# Designing an antibody Fv against a Halomonas DUF2170 family protein

Target sequence: MTSITSIKNDIAEHVMWNLDLQHDCIRITNDDEIDVYLAHHGHQIIIESLLFESDAVIDSASLNDHILRTHQLLPLSSVGIKNIGGVDYYIAFGALSSTSSSQDIIHEIDVLMSNIPKFVSAYSDHIRVGEPA

Starting Fv, with heavy (HC) and light (LC) chains each numbered sequentially: VH: EVQLQESGPSLVKPSQTLSLTCSVTGDTNTYGSWSWIRKFPGNKLEYMGYIKLYMSPYYHPSLKSRISITRDTSKNQYYLQLNSVTTEDTATYYCARRSGLYWGQGTSVTVSS VL: DIVLTQSPATLSVTPGDSVSLSCRASQSVSNYLHWYQQKSHESPRLLIKYATRSISGIPSRFSGSGSGTDFTLSINSVETEDFGMYFCQQSYEDPYTFGGGTKLEIK

Folding the sequences together gives this model.
Amino acid sequence: MTSITSIKNDIAEHVMWNLDLQHDCIRITNDDEIDVYLAHHGHQIIIESLLFESDAVIDSASLNDHILRTHQLLPLSSVGIKNIGGVDYYIAFGALSSTSSSQDIIHEIDVLMSNIPKFVSAYSDHIRVGEPA
Amino acid sequence: EVQLQESGPSLVKPSQTLSLTCSVTGDTNTYGSWSWIRKFPGNKLEYMGYIKLYMSPYYHPSLKSRISITRDTSKNQYYLQLNSVTTEDTATYYCARRSGLYWGQGTSVTVSS
Amino acid sequence: DIVLTQSPATLSVTPGDSVSLSCRASQSVSNYLHWYQQKSHESPRLLIKYATRSISGIPSRFSGSGSGTDFTLSINSVETEDFGMYFCQQSYEDPYTFGGGTKLEIK
Repeated sequence: MTSITSIKNDIAEHVMWNLDLQHDCIRITNDDEIDVYLAHHGHQIIIESLLFESDAVIDSASLNDHILRTHQLLPLSSVGIKNIGGVDYYIAFGALSSTSSSQDIIHEIDVLMSNIPKFVSAYSDHIRVGEPA
Repeated sequence: EVQLQESGPSLVKPSQTLSLTCSVTGDTNTYGSWSWIRKFPGNKLEYMGYIKLYMSPYYHPSLKSRISITRDTSKNQYYLQLNSVTTEDTATYYCARRSGLYWGQGTSVTVSS
Repeated sequence: DIVLTQSPATLSVTPGDSVSLSCRASQSVSNYLHWYQQKSHESPRLLIKYATRSISGIPSRFSGSGSGTDFTLSINSVETEDFGMYFCQQSYEDPYTFGGGTKLEIK
């Protein structure tokens, strides 16, 4: 509960990200406007970021099968679906032990931010709009 | 160093489509979020929309019915189309990195018969 | 849409004066408030990011403060090259919006 505040304070001295403490999470933003949300629940720290809205997906059954076969190929991050504010999103996320060091937390966030464009690229053919890379 | 340059017509007739190109050069590759912003006479700025890497673009709700933002990742170019223009679309148009750190020089567009 | 209200609309100063420009948001934007300068015939130039964060290459006389709904850009000892428009912009939620601007001019 109060550990989310201590996590923010511990990592703030060591990063160039913008950190914004919200009710039960930290919003972490890099210079490319990628948002990562960090939350602490019991035994684990969860970091997550949006990929795309579920409504933009051409065939969710096909995409979900592909994700389940492929998301482990990127290190430290996984893909799921989450409802946020009444909207379903595909998200990328990582999980750490609540006992993780600030260096481990920083590394996990850094890897997640690096993986966002890779996940989007990997699944872009399943998205109804835009032009794939 | 990252450089952005807008190109396109300086004069467009009402009811036509305004088409602009943003060319990006430097160390930045195709990854990134890129925005179109316009400045009206009278110094009012409007954030028209942006395109995230490999995702659907975001559009300002007032423009959604007539705006299109697209990209060509092989050329590192980003495009604005604004359909059915009126004299109220007369403005200087900028492309920019969504972070705000890099801006093009702007291109002045007049909509007039 | 989040409305950003800048005041004053125009600020006439003598070089060497220290000034403060105000930006007020219609709802909280946390620290997602950024300041730009735009001189005649130039593109906007980012001065301050996230309310208070300095930008490399921007003179130290520019500083930002505030959070939530009330934000201030301060210029200590205005120089002649500082004339132009100043805009605040929020990136807290879509659509991103700009303030109406403050014109800084020589008295």

All complexes were modelled, so the structures and binding outcomes are predictions rather than measurements.

## Design 1: HC Asn29Tyr/Tyr54Leu/Met55Leu

HC Asn29Tyr/Tyr54Leu/Met55Leu came out ahead of the starting Fv in the prediction. In CDR-H1, Tyr29 packed against and hydrogen-bonded to target Asp32, where asparagine had made no steady contact. In CDR-H2, Leu54 kept tyrosine's contacts with target Val120 and Ser124 and added Ile127. Leu55 kept methionine's contacts with target Leu51 and Phe52 and added Leu50 and Tyr89. HC Lys52 also gained a salt bridge to target Asp35.

The leucines plausibly suited this largely nonpolar surface, although the credit could not be divided among the swaps. All three entered the baseline, the best design so far.

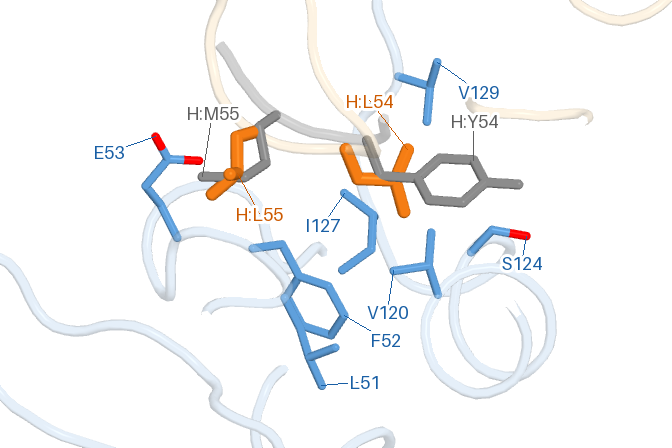
HC Tyr54Leu/Met55Leu near target Leu51, Phe52, Val120 and Ile127, with the old binder laid onto the new pose, old side chains gray, new ones orange and target residues blue. Only one of the repeated predictions is pictured each time, with dashes for its possible hydrogen bonds; some don't hold up in repeat predictions, and the text doesn't count them.

## Design 2: HC Ser56Pro

HC Ser56Pro was expected to hurt binding. This CDR-H2 serine had hydrogen-bonded to target Glu53 through both side chain and backbone. Proline, which has neither a hydroxyl nor a backbone NH, lost both bonds and rested against target Pro132. The salt bridge from HC Lys52 disappeared too, and serine was retained.

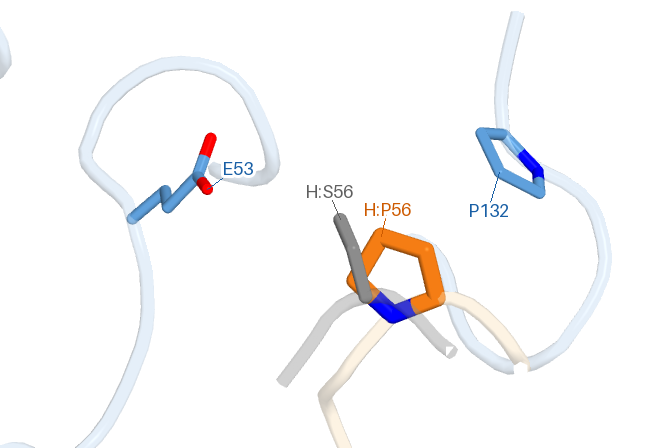
HC Ser56Pro with target Glu53 and Pro132.

## Design 3: HC Leu55Asn and LC Ser30Thr

Combining HC Leu55Asn with LC Ser30Thr made the Fv less likely to bind, by the model. Asn55 gave up leucine's hydrophobic contacts and only grazed target Val129, and the pose shifted. In CDR-L1, Thr30 preserved serine's hydrogen bond to target Asp20 and added packing there. The lost leucine contacts seemed the likelier cause, but neither swap was tested alone. Both were dropped.

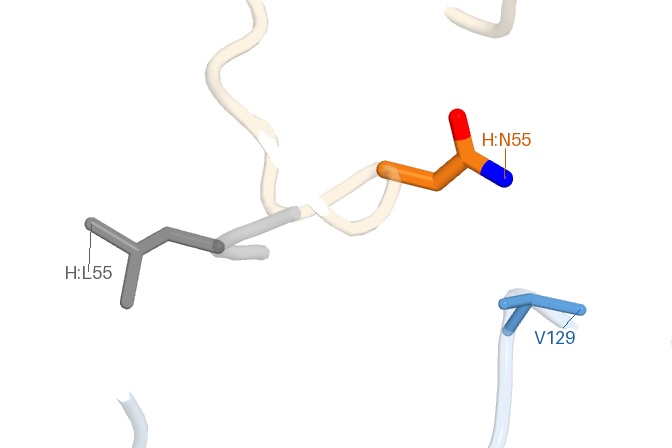
HC Leu55Asn near target Val129, with the old binder laid onto the new pose.

## Design 4: LC Tyr92Trp

The prediction put LC Tyr92Trp far behind the baseline. In CDR-L3, the tyrosine's backbone had hydrogen-bonded to target Arg27, whereas tryptophan lay against target Asp20 instead. HC Leu55 also lost contact with target Leu51. The larger ring may have disturbed the wider fit, and it was not kept.

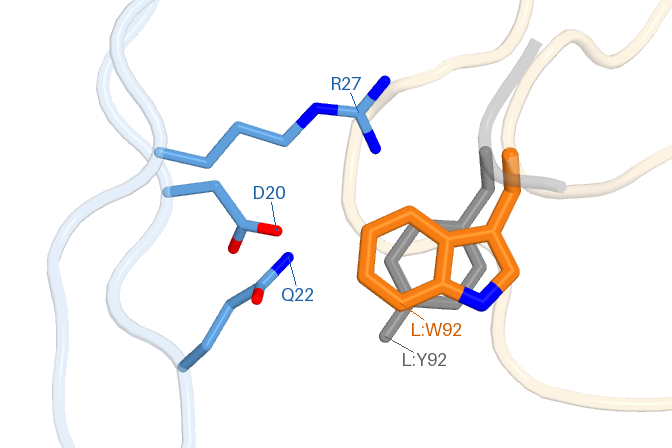
LC Tyr92Trp with target Asp20, Gln22 and Arg27.

## Design 5: HC Leu54Met

With HC Leu54Met, binding became less likely in the model. Methionine still met target Val120 and reached Val129, but lost Ser124 and Ile127. A flexible, unbranched chain apparently filled this site less well than leucine, which stayed.

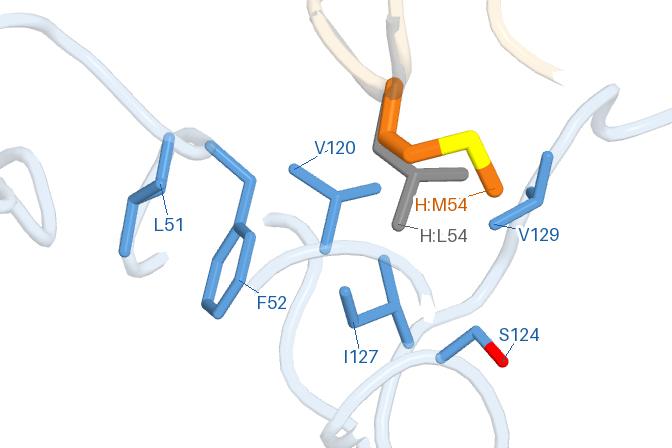
HC Leu54Met with target Val120, Ser124, Ile127 and Val129.

## Design 6: LC Tyr50Gly/Tyr92Ser

LC Tyr50Gly/Tyr92Ser came out about level in the prediction. Glycine in CDR-L2 lost tyrosine's hydrogen bond to target Glu33 and most of its packing on Asn18. Ser92 kept the bond to target Arg27, which needed only the binder's backbone. Nearby, CDR-L1 traded several hydrogen bonds for other contacts. Neither ring appeared essential, although opposing effects could have cancelled. The baseline was unchanged.

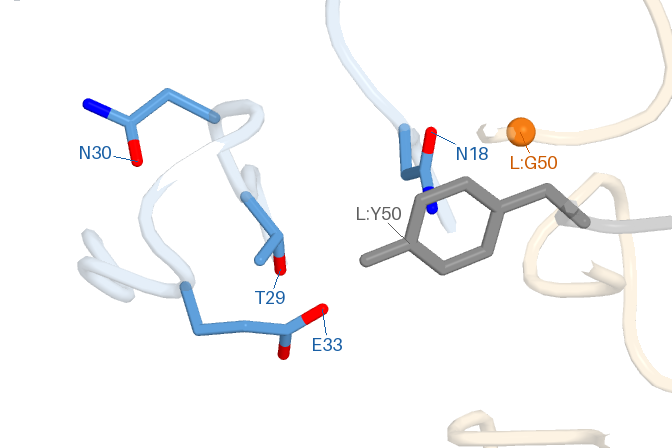
LC Tyr50Gly with target Asn18, Thr29 and Glu33.

## Design 7: HC Leu53Ser/Leu55Pro and LC Tyr92Trp

HC Leu53Ser/Leu55Pro together with LC Tyr92Trp was expected to hurt greatly. The model could not place this Fv reliably, so its contacts could not be read. The swaps removed one CDR-H2 leucine that had packed against target Val120 and another that had met Leu50, Leu51, Phe52 and Tyr89. Since LC Trp92 had already fared badly alone, the heavy-chain share of the loss was unclear. None was carried forward.

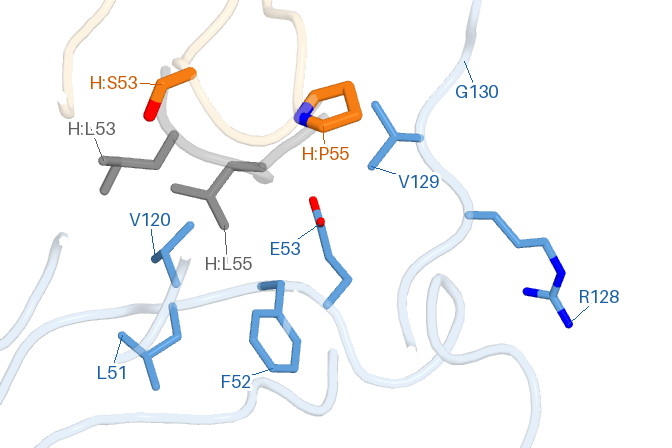
HC Leu53Ser/Leu55Pro laid onto the earlier design's pose, near target Leu51, Phe52 and Val120.

## Design 8: HC Arg98Lys

By the model, HC Arg98Lys made binding more likely. The CDR-H3 arginine had packed against target Glu33 and hydrogen-bonded to its backbone, while lysine formed a salt bridge with its carboxylate. The shorter side chain may have placed the positive charge better. Elsewhere, HC Tyr31 gained a hydrogen bond to target Ser124, and HC Leu54 reached target Val129. Lys98 joined the baseline.

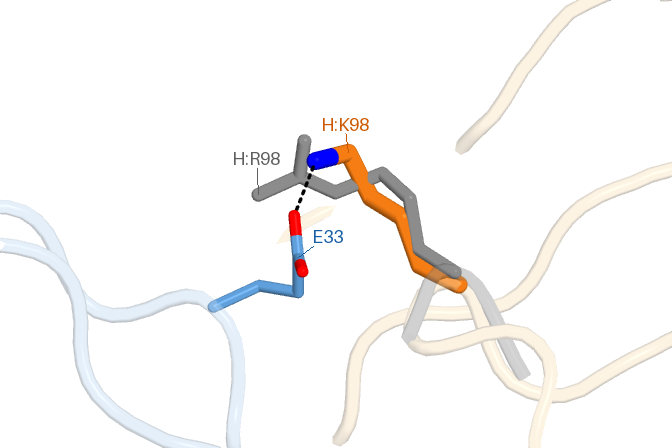
HC Arg98Lys with target Glu33.

## Design 9: HC Leu54Tyr

HC Leu54Tyr, which restored the starting residue, fell far behind in the prediction. Tyrosine kept target Val120, Ser124 and Ile127 but lost Phe52 and Val129. HC Tyr29 and Tyr31 also lost hydrogen bonds to the target. Taken with the methionine result, this suggested that the site favored leucine's compact, branched shape over longer side chains. Leucine remained.

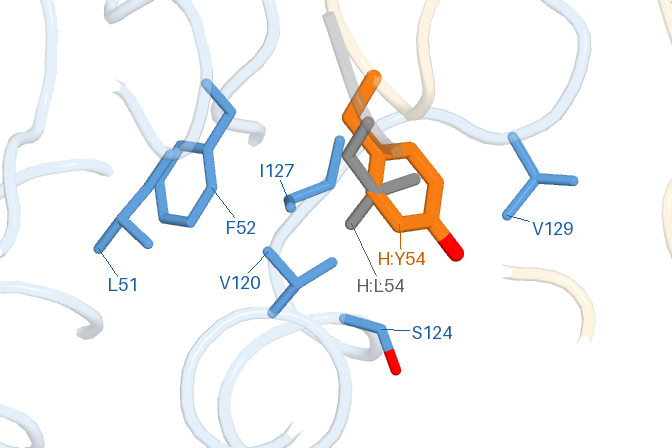
HC Leu54Tyr with target Phe52, Val120, Ser124, Ile127 and Val129.

## Design 10: LC Tyr50Arg

LC Tyr50Arg left the Fv much less likely to bind, by the model. Arginine kept the packing on target Asn18 and formed salt bridges with Asp31 and Glu33, where tyrosine had hydrogen-bonded to Glu33. However, HC Tyr29 lost its hold on target Asp32, and HC Tyr31 its bond to target Ser124. The favorable local contacts did not explain the result, though the new charge pairs may have come at the heavy chain's expense. The swap was discarded.

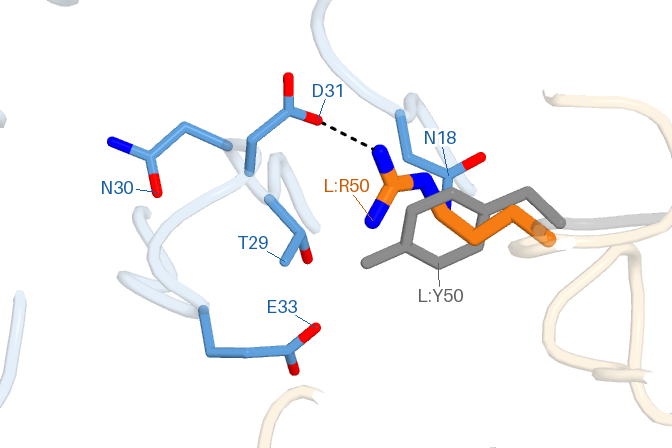
LC Tyr50Arg with target Asn18, Asp31 and Glu33.

## Design 11: LC Tyr92Glu

LC Tyr92Glu was expected to make little difference. In this baseline, tyrosine only brushed target Asp20 and Arg27, and glutamate merely brushed Arg27, without a salt bridge. The position seemed to tolerate varied chemistry, short of tryptophan's bulk. Tyrosine stayed.

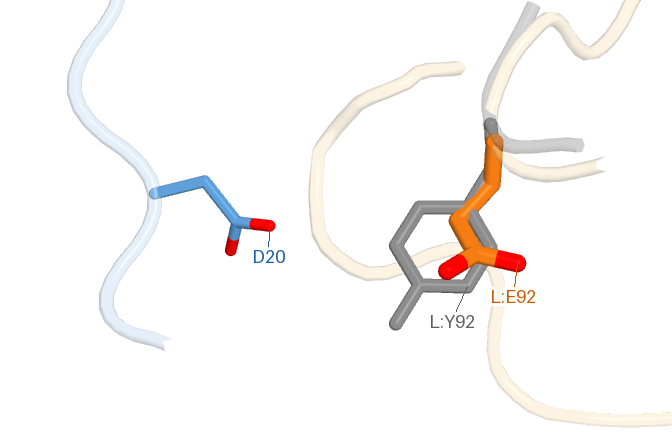
LC Tyr92Glu with target Asp20.

## Design 12: HC Leu55Asp

A large drop in predicted binding followed HC Leu55Asp. Leucine had packed against target Leu50, Phe52 and Tyr89, whereas aspartate made only glancing contact with Leu51, Phe52 and Glu53. HC Tyr29 lost contacts as well. A carboxylate was probably costly on a nonpolar patch beside an acidic residue. Echoing the asparagine design, this argued for a hydrophobic side chain, and leucine was kept.

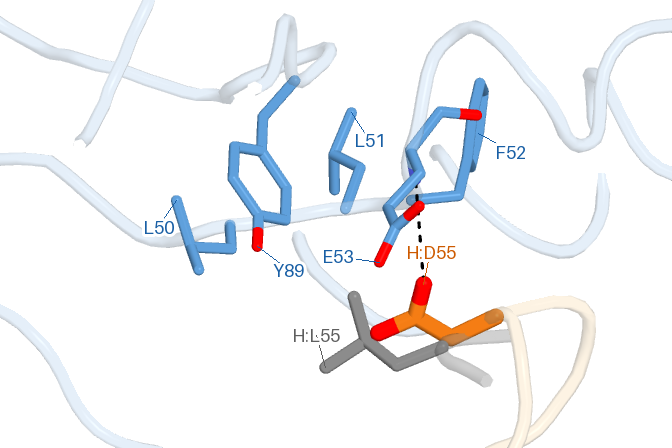
HC Leu55Asp with target Leu50, Leu51, Phe52, Glu53 and Tyr89.

## Design 13: HC Ser33Ala

HC Ser33Ala was expected to help. The CDR-H1 serine had no stable target contact, and alanine lay just within reach of target Glu33. HC Leu53 gained packing on target Ile116, while hydrogen bonds from HC Tyr29, HC Tyr31 and LC Tyr50 vanished. These contacts offered no clear explanation for the gain. Ala33 was carried forward.

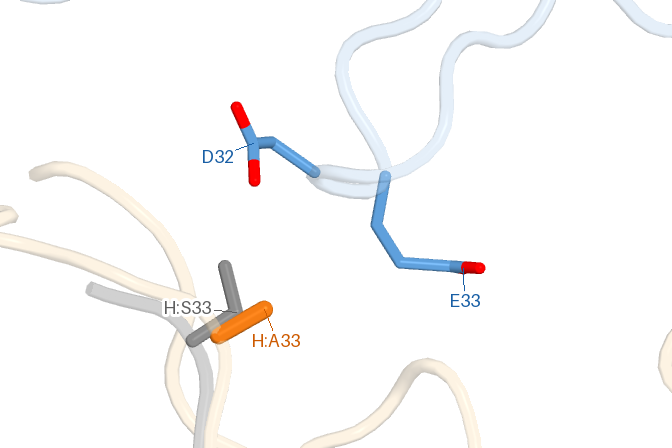
HC Ser33Ala with target Asp32 and Glu33.

## Design 14: HC Ser56Pro

On the updated baseline, HC Ser56Pro came out far behind in the prediction. Proline packed against target Glu53 this time, but again forfeited both hydrogen bonds to it, and HC Lys52 again lost its salt bridge. The repeated pattern suggested that packing could not replace hydrogen-bond donors here, so serine remained.

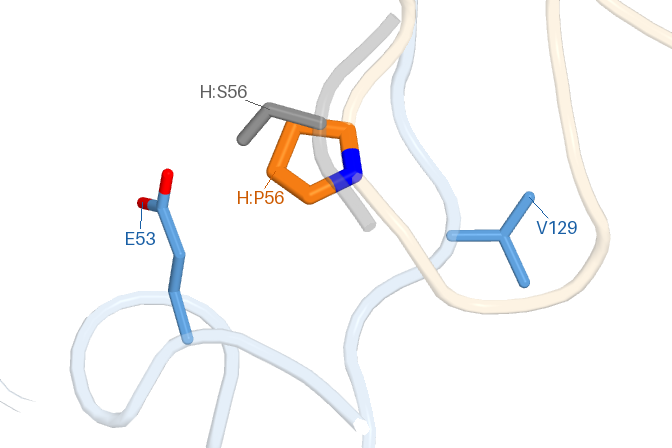
HC Ser56Pro with target Glu53 and Val129.

## Design 15: HC Arg97Asn and LC Tyr32Arg

Pairing HC Arg97Asn with LC Tyr32Arg made binding more likely, by the model. In CDR-H3, Asn97 surrendered arginine's salt bridge to target Asp32 and made no lasting contact. In CDR-L1, Arg32 kept tyrosine's packing on target Asp20 and Arg27, lost its hydrogen bond to Arg27, and gained a salt bridge to Asp20 and a hydrogen bond to Thr29. Those gains may have outweighed the like charge of target Arg27 close by, but the swaps were not separated. Both were kept.

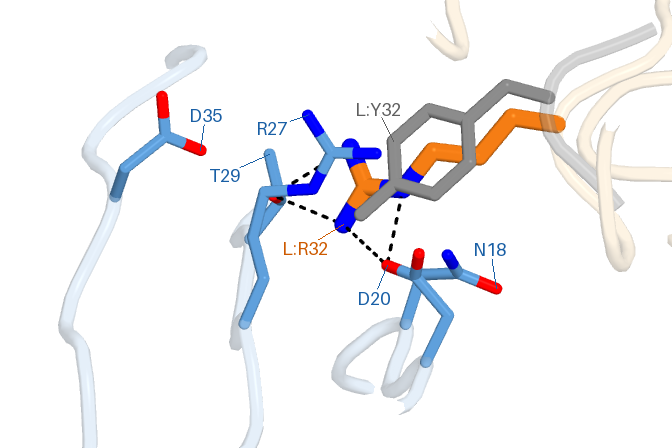
LC Tyr32Arg with target Asp20, Arg27 and Thr29.

## The resulting Fv

Design 15 was the best overall, with a confidently modelled interface, and came out far ahead of the start in the prediction. It carried HC Asn29Tyr/Ser33Ala/Tyr54Leu/Met55Leu/Arg97Asn/Arg98Lys and LC Tyr32Arg.

Final sequence: VH: EVQLQESGPSLVKPSQTLSLTCSVTGDTYTYGAWSWIRKFPGNKLEYMGYIKLLLSPYYHPSLKSRISITRDTSKNQYYLQLNSVTTEDTATYYCANKSGLYWGQGTSVTVSS VL: DIVLTQSPATLSVTPGDSVSLSCRASQSVSNRLHWYQQKSHESPRLLIKYATRSISGIPSRFSGSGSGTDFTLSINSVETEDFGMYFCQQSYEDPYTFGGGTKLEIK

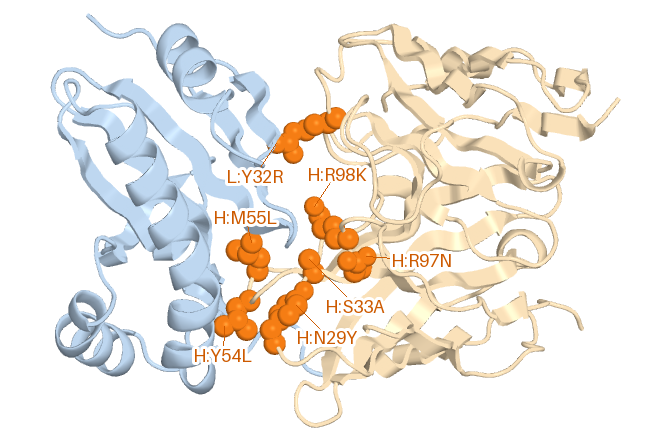
The whole final complex, with the target pale blue, the binder pale orange and side chains that differ from the start as orange spheres.

## What this target wants from a binder

The predictions favored a hydrophobic CDR-H2, with leucine at HC 54 against target Phe52, Val120, Ser124, Ile127 and Val129, and leucine at HC 55 against target Leu50, Leu51, Phe52 and Tyr89. HC Tyr31 and Leu53 added packing on target Val120.

Around this core, the favored design met the target's acids with donors and positive charges: HC Ser56 at Glu53, HC Lys98 at Glu33, HC Lys52 at Asp35 and LC Arg32 at Asp20. Of these, only Ser56 and Lys98 were supported by single swaps. HC framework contacts with target Gly130 to Pro132 went untested.

The predictions disfavored tyrosine or methionine at HC 54, aspartate and probably asparagine at HC 55, proline at HC 56, tryptophan at LC 92 and arginine at LC 50. That arginine fared badly despite its salt bridges, so new charge pairs were best judged by what happened across the whole interface.